The starting design is a 68-residue minibinder set against a cupin domain-containing protein from Variovorax.

Target sequence: MAIPHASSGQVVNLRALDVEAAETCALLKAGDIEIMWLVLPAGKQVQSHAVSTSMTLHCVRGRVEVQLDGNMKLLEADQVMYLAGGLPHGLHALEESRLLMTLVLPAIRTD

Starting binder sequence: RNVKKAWINPLRGLAMIDLKDGDIYLVEFEPDPDATESGAVVRIELPDGETLSFRYDEEKEEWVQVPN

Co-folded model of the target and the binder:
């Protein structure tokens, strides 16, 4: 399903997404952040390697394991995690999960 | 490999690639600020060393995989 990106001030209703957005999609792309709606079937993994941007992960539904620096953290519904840039990480969905991923973007250099 | 969908920001050198029979990859690549306007091919290396190539399709308004 293709969802139009939200504009400044536009409300995004996560309850509607949880019902109507059955697949991963982008919710907005601004100059300073991007927000993704992640729909992960049980067993699906997300691999991040050498990404310099920081981000937050907000688990809206389900349960995911977050692999960080040789450690494992559980992220469940209504929990949020901050990930500093430059850290390798992986997500592993223990069951069907929905997450809001906000990526912080570096400023554009125009010099 | 068979890409289900890709979200690419060539200005920032960031991409999320959902593989049909594999993982989702969040990757950085060398920024190409002109890629959407020029129609150039953007090449993105996955952590396993495989390179995937994409071009912006103006009619679909999305990045589509093209042959290497």
């Amino acid at each position: 399903m293709a969802i139009p990106h939200a504009s400044s001030g536009q409300v995004v209703n996560l309850r509607a997404l949880d019902v109507e957005a059955a697949e991963t999609c982008a919710l907005l792309k601004a100059g300073d952040i991007e927000i993704m709606w992640l729909v992960l079937p049980a067993g699906k993994q997300v691999q991040s390697h050498a990404v310099s941007t920081s981000m937050t992960l907000h688990c809206v539904r389900g349960r995911v394991e977050v692999q960080l620096d040789g450690n494992m953290k559980l992220l469940e519904a209504d929990q949020v995690m901050y990930l500093a840039g430059g850290l390798p990480h992986g997500l592993h969905a223990l069951e069907e999960s929905r997450l809001l991923m906000t990526l912080v973007l570096p400023a554009i250099r125009t010099d | 490999r068979n890409v289900k969908k890709a979200w690419i920001n060539p200005l920032r050198g960031l991409a999320m690639i959902d593989l049909k029979d594999g993982d989702i990859y969040l990757v950085e690549f060398e920024p190409d600020p002109d890629a959407t306007e020029s129609g150039a091919v953007v090449r993105i290396e996955l952590p396993d060393g495989e390179t995937l190539s994409f071009r912006y399709d103006e009619e679909k308004e999305e990045w589509v995989q093209v042959p290497n």

All structures and binding outcomes here are computational estimates, and none has been measured.

The binder's third strand pairs with a target strand, with Ile24 and Leu26 making backbone hydrogen bonds along the target's Gln45 to Gln47. On the binder's second strand, Met16 rests against the target's Met36, Leu38 and Met101, while Asp18 forms a salt bridge with target Lys44. The first strand and the following loop add further contacts. Each mutation is made in the incumbent, the best design so far.

## Position 4

What does leucine in place of the binder's Lys4 do?

It is predicted to be tolerated. The first-strand lysine forms a salt bridge with target Glu23, whereas leucine finds no lasting partner, so the bridge appears dispensable. The starting design remains the incumbent.

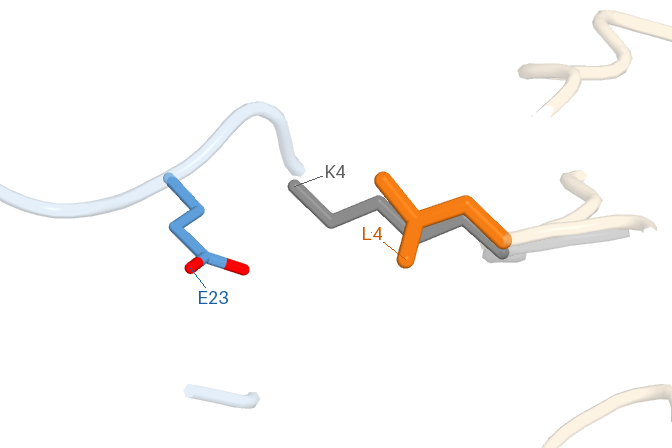
Leucine (orange) in place of Lys4 (gray), with the target's Glu23 (blue). In every panel, a dashed line is a polar contact in that particular model; a bond that most other predictions lack is treated as absent in the text.

## Methionine at position 12

How does the binder fare with methionine in place of Arg12?

This design is a poorer predicted binder. From its loop, arginine hydrogen-bonds to the backbone of target Gly31 and Pro106 and lies against Leu105 and Ile108. Methionine offers only nonpolar contact with target Leu103 and Leu105. Binder Trp7, Leu11 and Met16 also lose contacts, so the cost may arise beyond the loop.

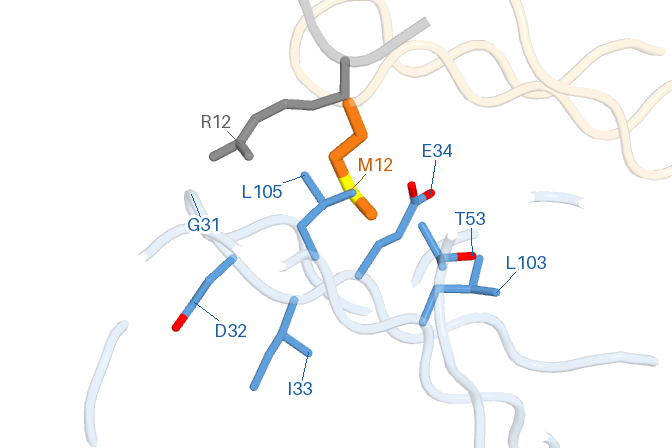
Methionine in place of Arg12, with target residues including Gly31, Leu103 and Leu105.

## Position 25

What follows from proline in place of Tyr25, in the binder's third strand?

The mutation is predicted to be damaging. Tyrosine leans on target Gln47, which proline hardly reaches, and binder Asp23 loses its hydrogen bond to the same glutamine. Proline restricts the backbone and lacks an amide hydrogen, so it plausibly distorts the strand that pairs with the target.

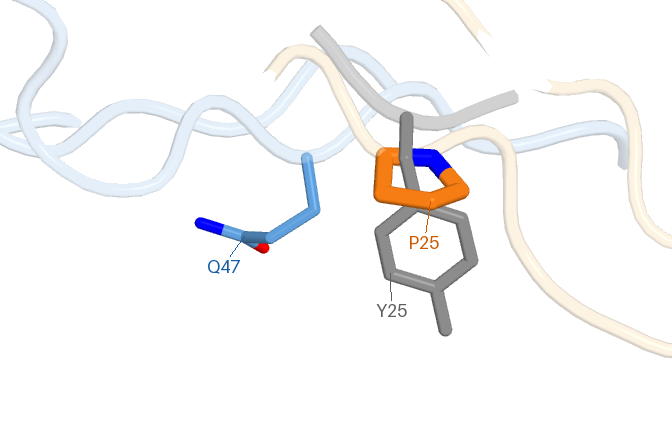
Proline in place of Tyr25, with the target's Gln47.

## Position 8

Does glutamine in place of the binder's Ile8 make a difference?

Predicted binding is about the same, and the incumbent stays. This first-strand position hydrogen-bonds to target Lys29 through its backbone, which glutamine does too. That probably explains why a polar side chain can replace a nonpolar one.

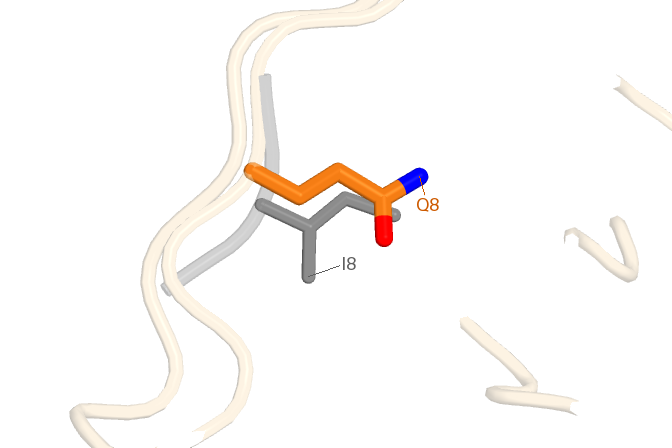
Glutamine in place of Ile8, with no target residue near enough to be drawn.

## Position 26

How does tyrosine in place of the binder's Leu26 compare?

Tyrosine is predicted to be tolerated, without displacing the incumbent. It preserves the backbone pairing with target Gln47 and the contacts with Ser48, Val51 and Leu103, and also reaches Met55. This largely nonpolar patch seems to have room for a ring but offers no clear reward for it.

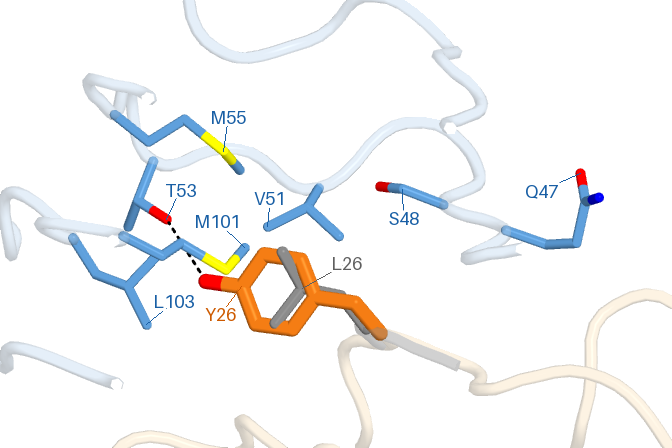
Tyrosine in place of Leu26, with target residues including Gln47, Val51, Met55 and Leu103.

## Lysine at position 12

What happens with lysine in place of the binder's Arg12?

The prediction is essentially unchanged, so arginine stays. Lysine retains the positive charge, the hydrogen bonds to the backbone of target Gly31 and Pro106, and the contact with Leu105. Its long chain and terminal amine appear to reproduce much of what arginine does.

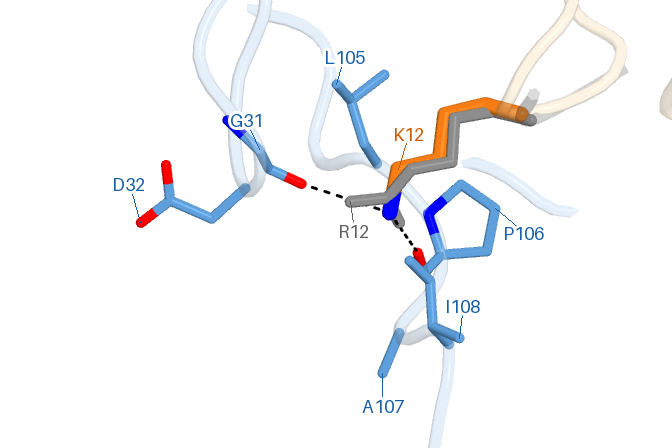
Lysine in place of Arg12, with target residues including Gly31, Leu105 and Pro106.

## Alanine at position 23

What is the effect of alanine in place of Asp23, in the binder's third strand?

It is predicted to be tolerated, and the incumbent holds. Alanine still touches target Gln45 and Gln47 but cannot make aspartate's hydrogen bond to Gln47. That bond seems to contribute little, which suggests its loss was not the main trouble with proline at position 25.

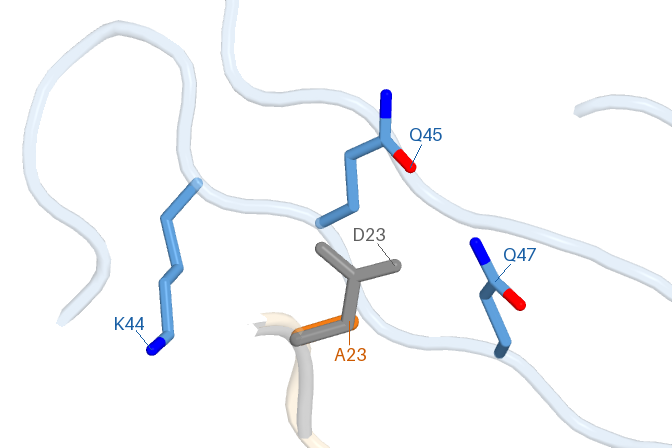
Alanine in place of Asp23, with the target's Lys44, Gln45 and Gln47.

## Alanine at position 12

Where does alanine in place of the binder's Arg12 leave the design?

It is about level with the incumbent in predicted binding and is not adopted. The hydrogen bonds to target Gly31 and Pro106 disappear, leaving only contact with Leu105. Arginine's bonds therefore look optional, and their absence alone cannot account for the methionine result.

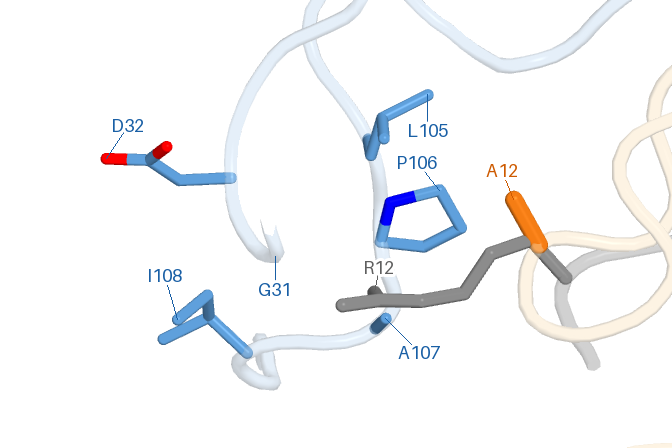
Alanine in place of Arg12, with target residues including Gly31, Leu105 and Pro106.

## Position 18

How much does glutamate in place of the binder's Asp18 matter?

This design is a far poorer predicted binder. Either acid forms the salt bridge with target Lys44, but with glutamate the backbone of binder Leu19 loses its hydrogen bond to that lysine, and binder Leu11 and Met16 lose contacts. The extra methylene may upset the geometry around Lys44. Yet the Leu19 bond also vanishes with the tolerated alanine at position 12, so its loss does not explain the size of the drop.

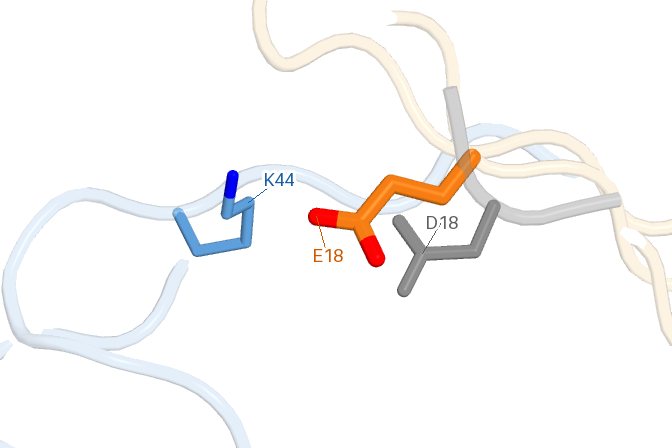
Glutamate in place of Asp18, with the target's Lys44.

## Valine at position 12

What comes of valine in place of the binder's Arg12?

Valine is predicted to be tolerated, leaving the incumbent unchanged. It trades arginine's hydrogen bonds and wider reach for contact with target Pro106. As with alanine, a small nonpolar side chain seems sufficient in this loop.

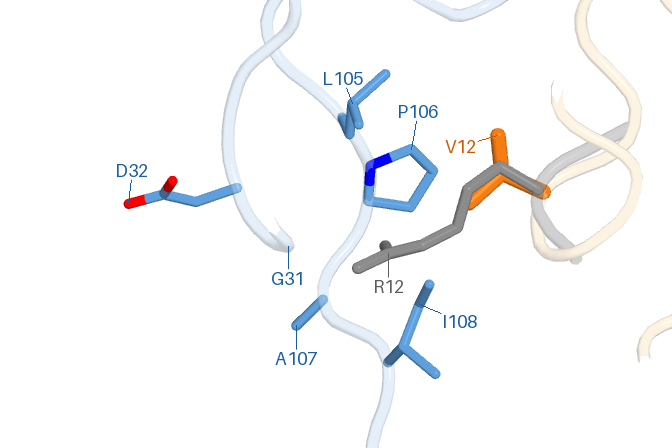
Valine in place of Arg12, with target residues including Leu105, Pro106 and Ile108.

## Position 7

Does leucine in place of Trp7, in the binder's first strand, change the outcome?

Predicted binding hardly moves, and tryptophan stays. Leucine meets the same target residues, Thr24, Cys25 and Met36, while binder Lys5 gains a salt bridge with target Glu23. A smaller hydrophobic group apparently covers this surface adequately.

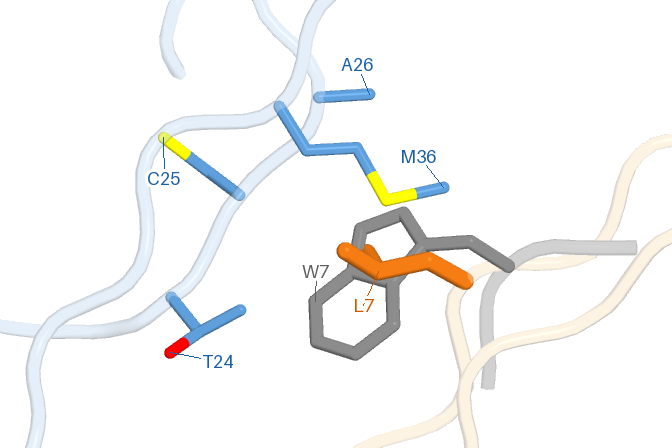
Leucine in place of Trp7, with the target's Thr24, Cys25, Ala26 and Met36.

## Position 27

How does aspartate in place of Val27, in the binder's third strand, fare?

The mutation is predicted to be advantageous. Valine only grazes target Val51, whereas aspartate hydrogen-bonds to the backbone of target His49 and Ala50. A carboxylate suits exposed backbone amides, and here it probably anchors the binder to the loop just beyond the paired strands. Binder Leu26 also gains a backbone hydrogen bond to target Ser48 and contact with Met101. This design becomes the incumbent.

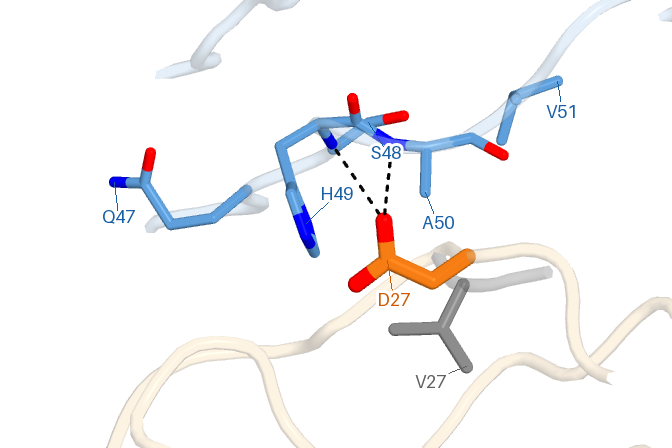
Aspartate in place of Val27, with target residues including His49, Ala50 and Val51.

## Position 24

With Asp27 carried forward, what does threonine in place of the binder's Ile24 do?

It yields a poorer predicted binder. Isoleucine nestles against target Lys44 and Val46 and pairs with the backbone of Gln45 and Gln47. Threonine hydrogen-bonds to Lys44 and still touches Val46, but the Gln45 pairing goes, as does binder Leu19's bond to Lys44. The larger nonpolar side chain likely helps seat this end of the strand.

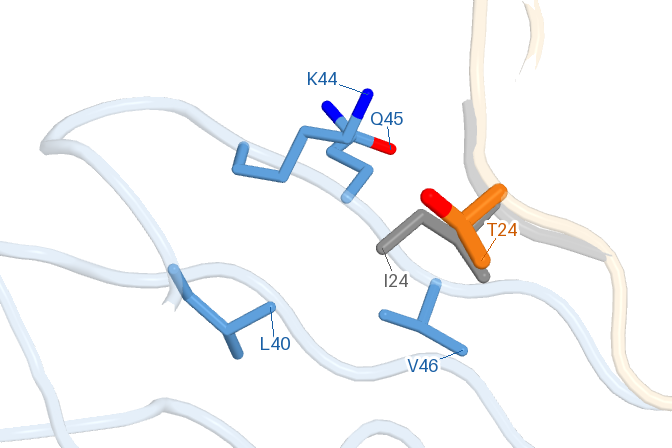
Threonine in place of Ile24, with the target's Leu40, Lys44, Gln45 and Val46.

## Aspartate at position 12

What results from aspartate in place of the binder's Arg12?

The charge reversal is predicted to be damaging. Aspartate gains a salt bridge with target Lys29 and stays against Leu105, but gives up Gly31, Pro106 and Ile108. Since alanine was tolerated in the starting design, the cost may lie in placing a short, charged group beside nonpolar residues and backbone carbonyls.

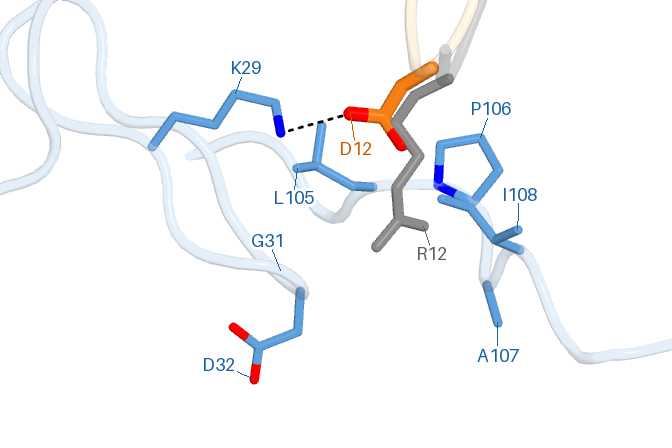
Aspartate in place of Arg12, with target residues including Lys29, Gly31 and Leu105.

## Position 9

And what of aspartate in place of Asn9, in the binder's first strand?

This design is a better predicted binder. In the incumbent, asparagine only brushes target Glu34 and Leu105, while aspartate forms a salt bridge with target Lys29. Adding a complementary charge with little change in shape probably drives the gain. It comes even though binder Arg12 now lies near the like-charged Lys29 and binder Glu30 loses a salt bridge with target Arg109. The new incumbent carries Asp9 and Asp27.

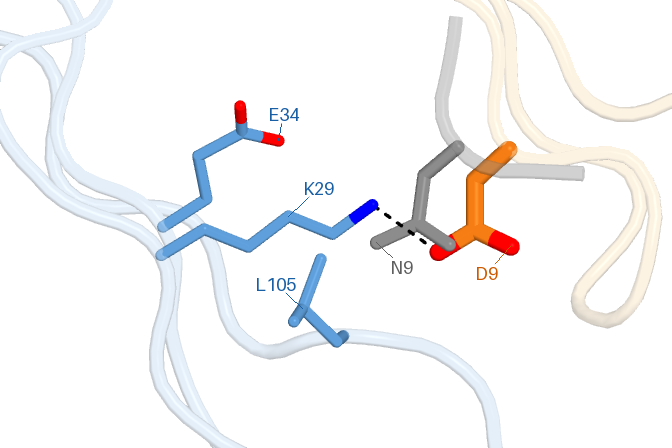
Aspartate in place of Asn9, with the target's Lys29, Glu34 and Leu105.

## Asparagine at position 12

How does this incumbent respond to asparagine in place of its Arg12?

The mutation is predicted to be severely damaging. Asparagine loses the hydrogen bonds to target Gly31 and Pro106 and makes only glancing contacts. Binder Asp9 ends up near the like-charged target Glu34, binder Leu14 leaves target Leu103, and binder Glu28 loses its backbone pairing with target Ala50. Arginine may matter more once Asp9 is present, but alanine and valine were tried only without Asp9, so this is uncertain.

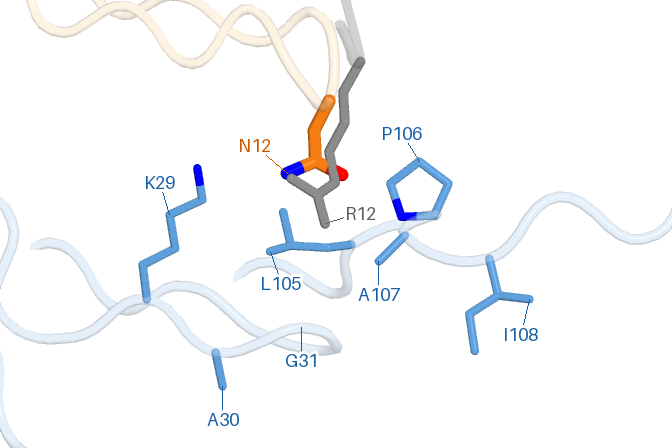
Asparagine in place of Arg12, with target residues including Lys29, Leu105, Pro106 and Ala107.

## Asparagine at position 23

What changes with asparagine in place of the binder's Asp23?

Very little changes in predicted binding, and aspartate stays. Asparagine remains against target Gln45 and Gln47 without the hydrogen bond to Gln47. Like alanine, it suggests that neither this bond nor the negative charge is needed.

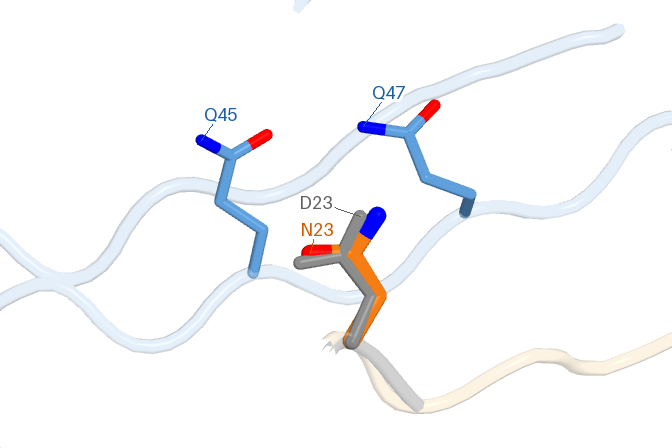
Asparagine in place of Asp23, with the target's Gln45 and Gln47.

## Position 30

How does the binder take proline in place of Glu30?

Proline is predicted to be tolerated and is not carried forward. Neither it nor the incumbent's glutamate keeps a stable contact with the target. Unlike position 25, this site lies in a loop outside the paired strand, which may be why a constrained backbone is acceptable.

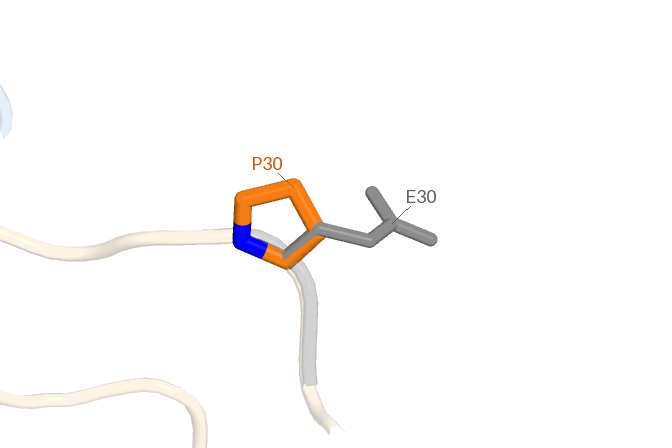
Proline in place of Glu30, with no target residue near enough to be drawn.

## What the target wants

The best design overall has aspartate in place of both Asn9 and Val27. It is a far better predicted binder than the starting design, and its interface is modelled with confidence.

Final binder sequence: RNVKKAWIDPLRGLAMIDLKDGDIYLDEFEPDPDATESGAVVRIELPDGETLSFRYDEEKEEWVQVPN

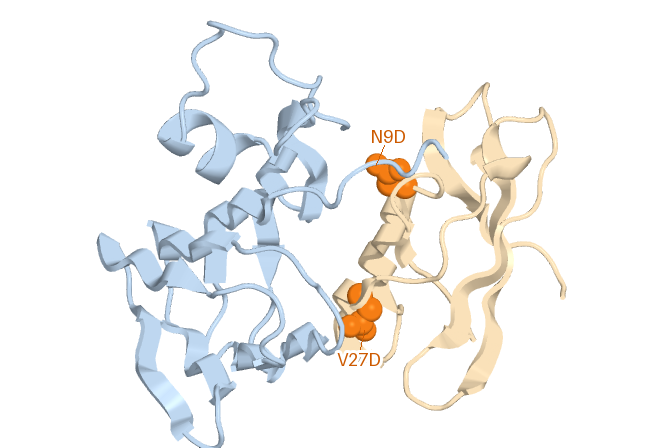
The whole final complex, with the target pale blue, the binder pale orange and the changed side chains, Asp9 and Asp27, as orange spheres.

The predictions favor a binder whose third strand, from Ile24 to Glu28, pairs with the target backbone between Gln45 and Ala50. They favor aspartate at binder position 27 for the backbone of target His49 and Ala50, at position 9 for target Lys29, and at position 18 for target Lys44. Hydrophobic contacts support these polar anchors: isoleucine at binder position 24, leucine or tyrosine at 26, and tryptophan or leucine at 7. Binder Leu14 and Met16 also cover nonpolar surface, though neither was varied.

Binder positions 4, 8, 23 and 30 accept the mutations tried. Arginine is the safest choice at 12, although lysine, alanine and valine are tolerated in the starting design. The predictions argue against methionine, aspartate or asparagine at 12, proline at 25, threonine at 24, and lengthening Asp18 to glutamate.